Our target was glutaredoxin: MDTIDTIKEQIGNNPVLIYMKGAPNAPQCGFSARAVQALMACGEKFAYVDILQNPDIRTELPKYANWPTFPQLWIDGELVGGSDIIAELHESGELATMIKAVAKA

The starting minibinder was: GPDERGRRPPSDADLTDEIRAYNERLRRRAERELARARGGAEAALARFRADGDEDLVEAALEYLYSRAWLRRRRRR

All structures and changes in binding described here were computed, not measured.

The first mutant carried Trp69→Arg in the binder's third helix. The tryptophan had no contacts we could trust, since the starting design could not be placed reliably on the target. The predicted change in binding was an increase, and this became the parent, the design to build on. Arg69 lay against target Trp67 and Ile85 and hydrogen-bonded to the backbone of Leu79 and Val80, which may have helped settle this early design.

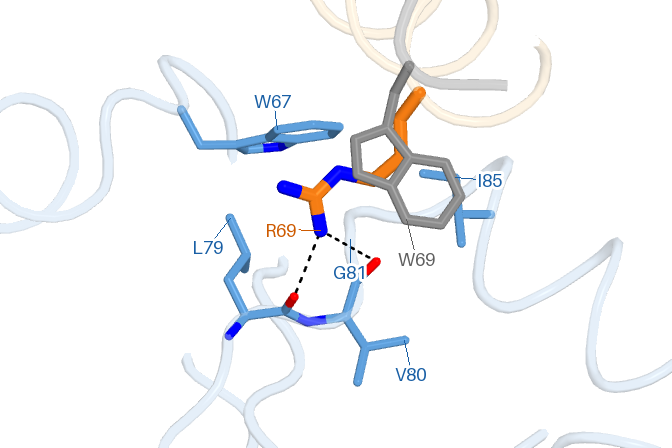
Trp69→Arg, with the old side chain gray, the new one orange, and target Trp67, Leu79, Val80, Gly81 and Ile85 blue. The close-ups each come from a single predicted structure, whose polar contacts are dashed; a bond that most other predictions lack is treated as absent in the text.

Next came Asn23→Ala in the first helix, where the asparagine rested on target Gly30 and Phe31. The change seemed to help predicted binding, and was kept. Alanine touched the same pair, suggesting that a small, helix-friendly side chain suited this patch better than a polar amide.

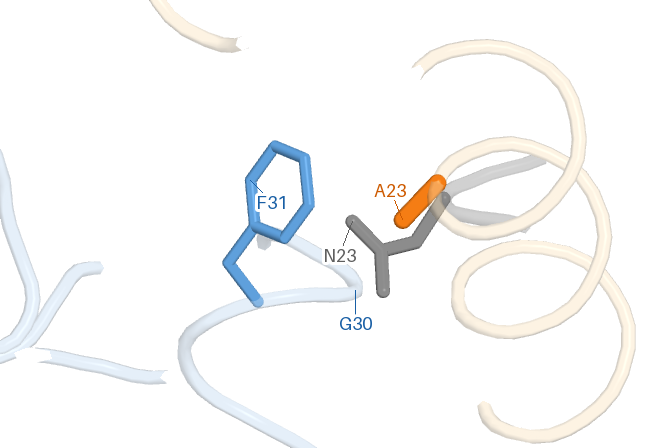
Asn23→Ala beside target Gly30 and Phe31.

Tyr65→Leu replaced a third-helix ring that lay against target Trp67 and Pro68. With the binder so modified, its predicted affinity fell sharply, and the parent stayed. No reliable binding arrangement remained, perhaps because leucine lacks the flat face that tryptophan and proline often favour in a neighbour.

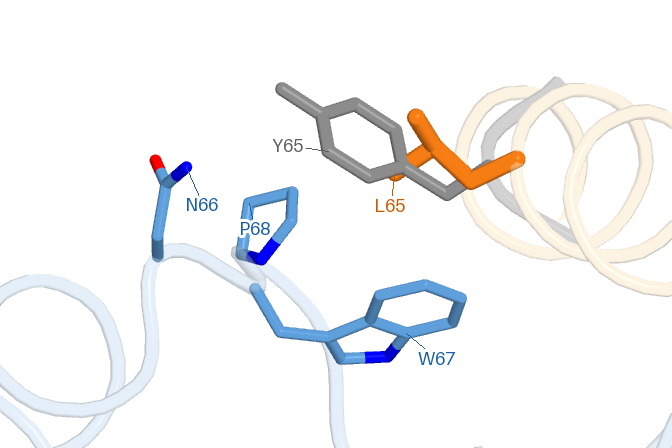
Tyr65→Leu with target Asn66, Trp67 and Pro68.

Glu62→Gln and Ser66→Tyr came together in the third helix. The glutamate had hydrogen-bonded to target Thr69 and the backbone of Ser83 and Asp84, while the serine touched target Asp84 and Ile85. Under this variant, interaction was predicted to be strongly disfavoured. The binder could no longer be placed with confidence; the lost charge, the added bulk or both could have been responsible.

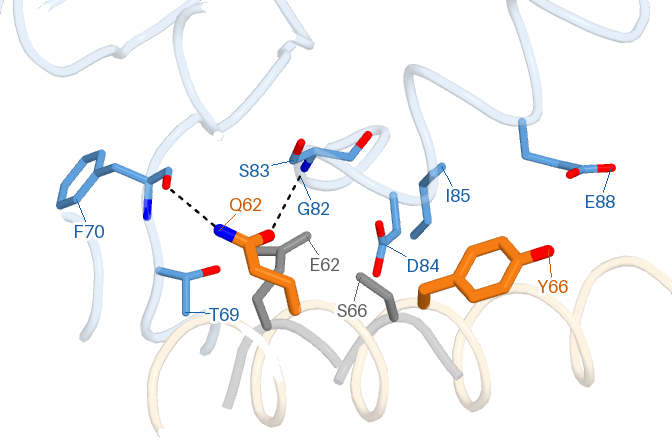
Glu62→Gln and Ser66→Tyr with target Thr69, Ser83, Asp84 and Ile85.

Another mutant paired Ile19→Trp with Tyr65→Phe. The isoleucine, in the first helix, covered target Gln28, Cys29 and Gly30, and the tyrosine met target Trp67 and Pro68. The computed result was a large decrease in binding. Phenylalanine kept the ring's contacts and tryptophan added target Pro27, but binder Arg27 left target Phe31. The bulky indole may have shifted the first helix, though neither mutation was tested alone.

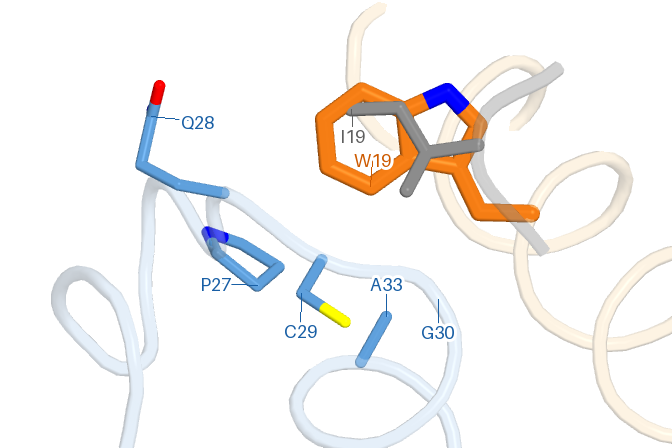
Ile19→Trp beside target Pro27, Gln28, Cys29 and Gly30.

Arg20→His and Tyr65→Asn replaced a first-helix arginine that hydrogen-bonded to target Gln37, along with that same tyrosine. The pair seemed to hurt modelled binding badly. Histidine touched target Ala33 instead, and asparagine still reached target Trp67 and Pro68. Losing either the hydrogen bond or the aromatic surface might explain the drop.

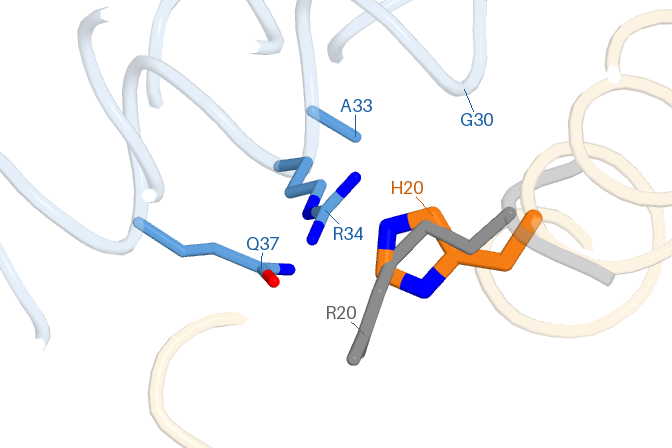
Arg20→His with target Gly30, Ala33, Arg34 and Gln37.

Then came Glu31→Val, at a first-helix site with no lasting target contact, and Glu62→Asp, shortening the acid bonded to target Thr69, Ser83 and Asp84. Through these mutations predicted affinity rose, and both entered the parent. Aspartate gave up the hydrogen bond to Thr69 but kept those to the backbone. Target Ser83 and Asp84 begin a helix, where exposed backbone amides often welcome a carboxylate, here apparently despite Asp84's own charge. Binder Arg74 also gained a salt bridge to target Glu94, but neither mutation could be credited alone.

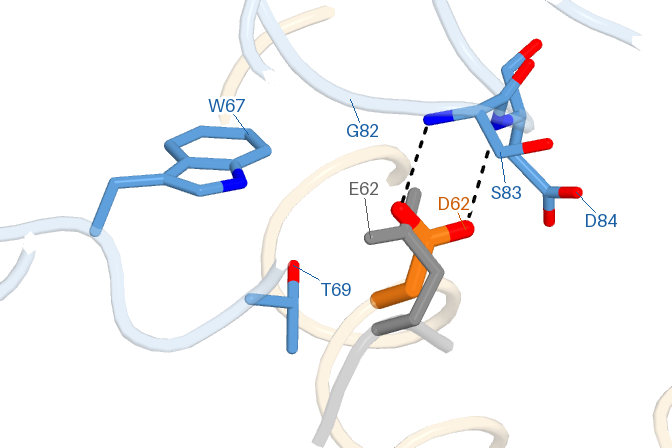
Glu62→Asp with target Thr69, Gly82, Ser83 and Asp84.

Arg20→Met and Leu61→Val followed. The arginine now touched target Arg34 as well as Gln37, and the third-helix leucine sat on target Pro68. Interaction was predicted to be essentially unaffected, so the parent was retained. Methionine spread across target Gly30, Ala33, Arg34 and Gln37, and valine reached both Pro68 and Thr69. Broader packing may have offset the lost hydrogen bond.

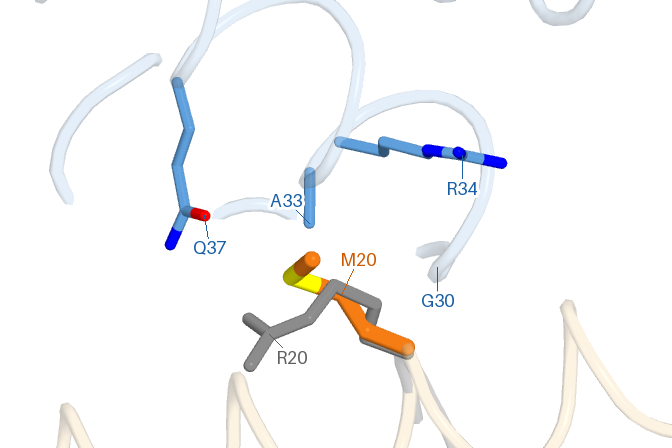
Arg20→Met with target Gly30, Ala33, Arg34 and Gln37.

Asp62→His exchanged the acid that touched target Thr69 and held the backbone of Ser83 and Asp84. The predicted effect on binding was a steep decrease. Histidine bonded to the backbone of target Phe70 instead and touched Phe31, which lost contact with binder Leu26 and Ala59. The ring seemingly both abandoned the helix end and displaced its neighbours.

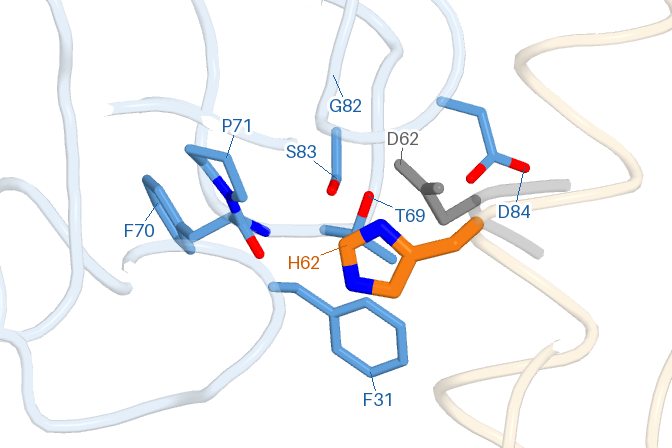
Asp62→His among target Phe31, Thr69, Phe70, Ser83 and Asp84.

Ile19→Gln and Asp62→Thr altered the residue over target Gln28 to Gly30 and that same backbone-binding acid. In the prediction, these changes hurt greatly. Glutamine traded the packing for a hydrogen bond to the backbone of target Pro27, while threonine only grazed the aspartate's former partners. Both helices probably lost some grip.

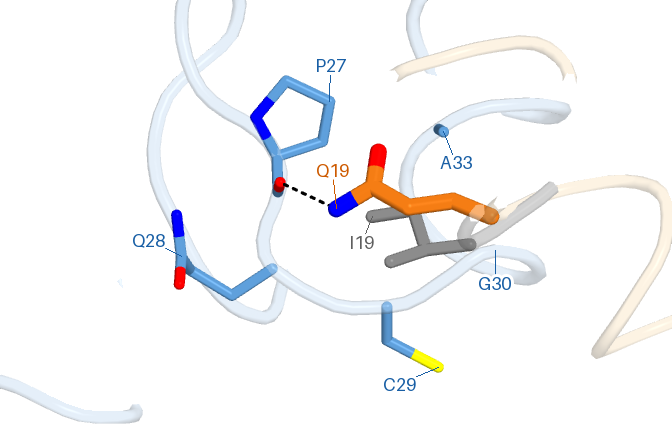
Ile19→Gln beside target Pro27, Gln28, Cys29 and Gly30.

Ser66→Thr added a methyl group to the serine facing target Asp84 and Ile85. With that modification, computed affinity fell. The local contacts persisted, although binder Arg74 lost its bridge to target Glu94. A branched side chain may have fitted this helical position less comfortably.

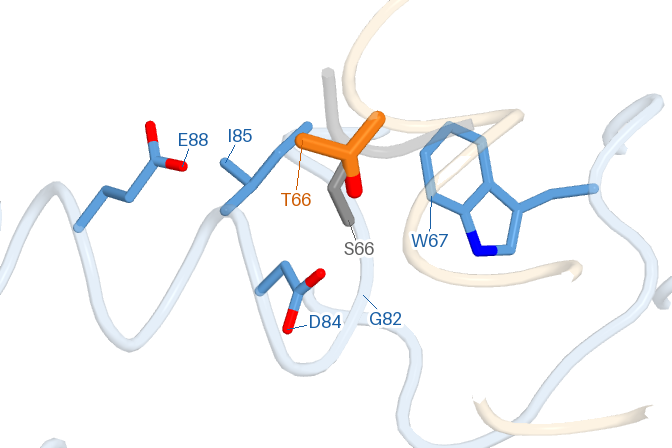
Ser66→Thr with target Trp67, Asp84, Ile85 and Glu88.

Glu58→Ile was combined with Tyr65→Phe. The third-helix glutamate had formed a salt bridge with target Lys21 and touched Thr69; the tyrosine still lay on target Trp67 and Pro68. Under this variant, modelled interaction was about the same, and the parent stood. Isoleucine found target Phe31, phenylalanine kept the ring's contacts, and binder Asp17 bonded to target Gln37. The salt bridge and the hydroxyl thus looked replaceable, which cast suspicion on the tryptophan in the earlier Ile19→Trp pairing.

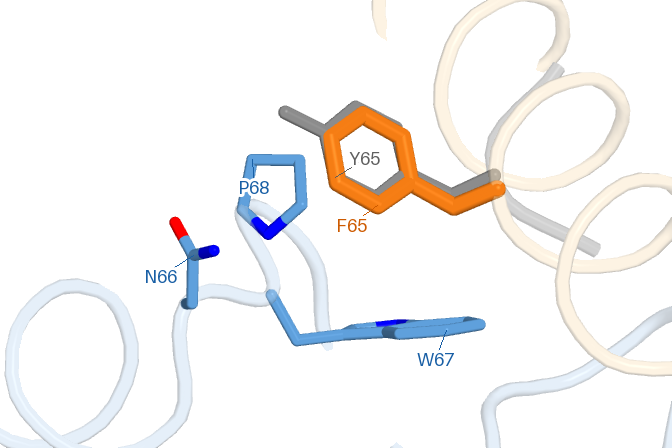
Tyr65→Phe with target Asn66, Trp67 and Pro68.

Arg69→Trp reversed the first mutation, removing an arginine that touched target Trp67, Leu79 and Ile85 and bonded to Leu79's backbone. The predicted change in binding was negligible, and arginine stayed. Tryptophan packed against target Trp67 and Ile85 without that bond. Presumably the mutations adopted since had made the interface less dependent on arginine.

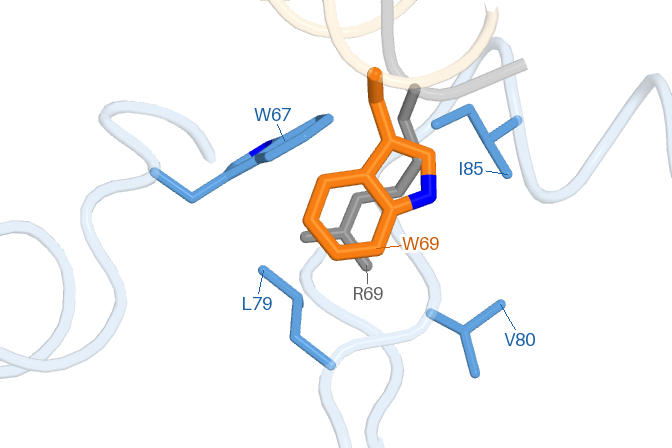
Arg69→Trp with target Trp67, Leu79, Val80 and Ile85.

Ile19→Tyr and Ser66→Tyr put rings where the binder had met target Gln28 to Gly30, and Asp84 and Ile85, respectively. The combination seemed to hurt predicted binding. Binder Tyr19 touched only target Pro27. Binder Tyr66 gained a hydrogen bond to target Glu88, but binder Leu70 came away from target Ile85 and Glu88, so the new contacts may have cost more useful ones.

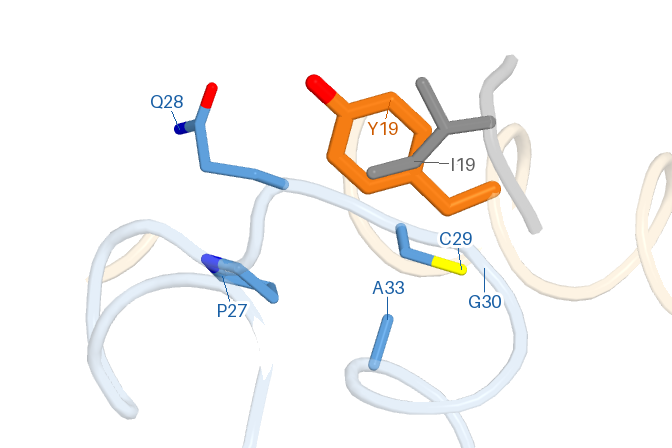
Ile19→Tyr beside target Pro27, Gln28, Cys29 and Gly30.

Asp62→Lys and Ser66→Asn changed two residues facing the target's Ser83 to Ile85 stretch. Once the binder carried them, its expected affinity fell a long way. No dependable complex emerged. A positive charge would plausibly be unwelcome at the start of that target helix, although the asparagine may have contributed.

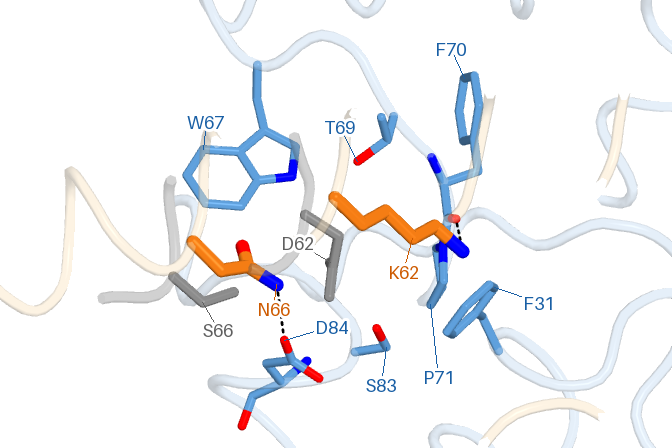
Asp62→Lys and Ser66→Asn with target Phe31, Thr69, Ser83 and Asp84.

Tyr65→Trp and Arg69→Trp replaced the two side chains resting on target Trp67. Interaction was predicted to be largely unaffected, and neither was adopted. Binder Trp65 covered target Asn66, Trp67 and Pro68, while binder Trp69 met target Trp67 and Ile85. Position 65 again appeared to accept a different aromatic ring.

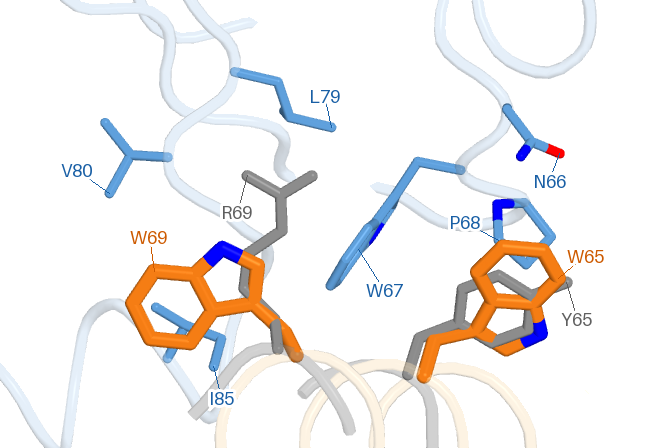
Tyr65→Trp and Arg69→Trp with target Asn66, Trp67, Pro68, Leu79 and Ile85.

Ala13→Arg and Ile19→Leu both lay in the first helix, where the alanine had no persistent partner and the isoleucine covered target Gln28 to Gly30. The computed change in binding was an increase, making this the parent. Arginine formed no stable contact, leucine touched only Gln28 and Cys29, and binder Arg20 gained target Ala33. Leucine's preference for helices may have helped, but the contacts did not clearly explain the gain or which mutation supplied it.

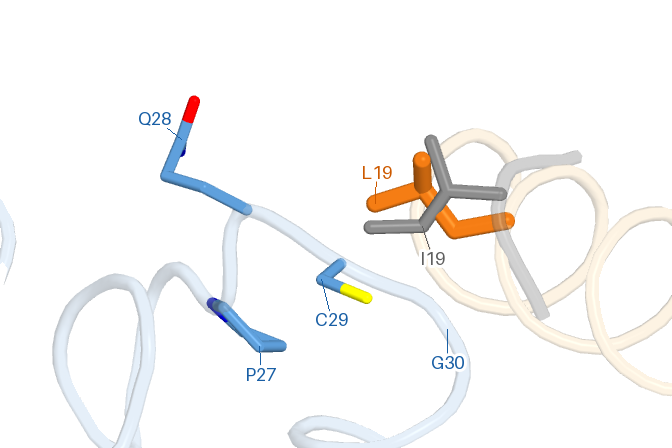
Ile19→Leu beside target Pro27, Gln28, Cys29 and Gly30.

Pro9→Ser changed a binder loop residue that did not consistently reach the target. It seemed to do nothing to predicted binding, and was not kept. Serine found no partner either, which probably explains the indifference.

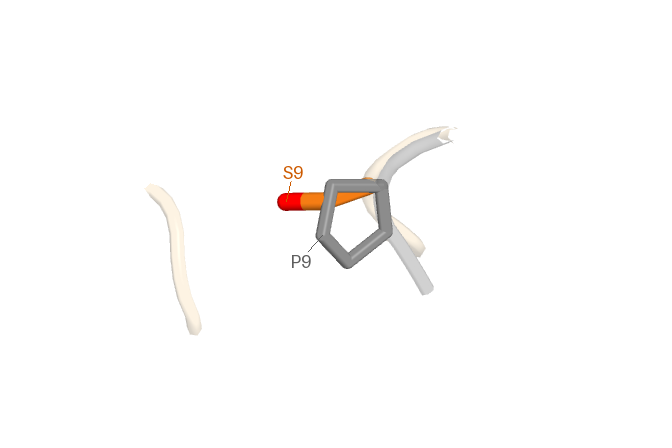
Pro9→Ser, with no target residue near enough to draw.

Asp12→Glu lengthened a first-helix acid that just brushed target Asn25. With this mutation, modelled affinity held steady and the parent remained. Glutamate made no regular contact, suggesting that the original touch mattered little.

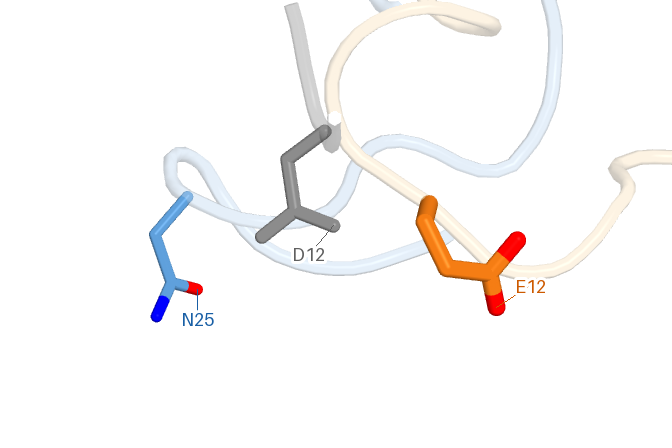
Asp12→Glu with target Asn25.

The best design overall therefore carried Ala13→Arg, Ile19→Leu, Asn23→Ala, Glu31→Val, Glu62→Asp and Trp69→Arg. It had a confidently modelled interface and was predicted to bind far better than the start. Its sequence was: GPDERGRRPPSDRDLTDELRAYAERLRRRAVRELARARGGAEAALARFRADGDEDLVEAALDYLYSRARLRRRRRR

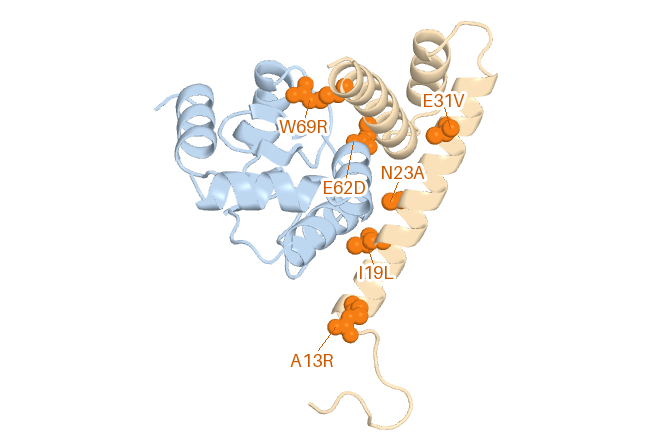
The final complex, with the target pale blue, the binder pale orange and side chains that differ from the start as orange spheres.

So what did glutaredoxin want from a binder? In the binder's third helix, the predictions favoured an acid at position 62, aspartate in the best design, to hold the backbone of target Ser83 and Asp84. They also favoured an aromatic ring at 65 against target Trp67 and Pro68, and a small serine at 66 beside target Ile85. Arginine at 69 helped early, though tryptophan later served about as well. Further along, binder Leu70 packed against target Ile85, and binder Arg73 and Arg74 paired with target Glu94 and Glu88, although those three positions were never mutated.

In the binder's first helix, the predictions favoured a medium aliphatic side chain at 19 over target Gln28 and Cys29, and alanine at 23 against target Gly30 and Phe31. Binder positions 20, 58 and 61 tolerated certain hydrophobic replacements. What the predictions discouraged was removing the acid at 62, losing the ring at 65, enlarging 66, or making 19 aromatic or polar, bearing in mind that several of those lessons came from paired mutations.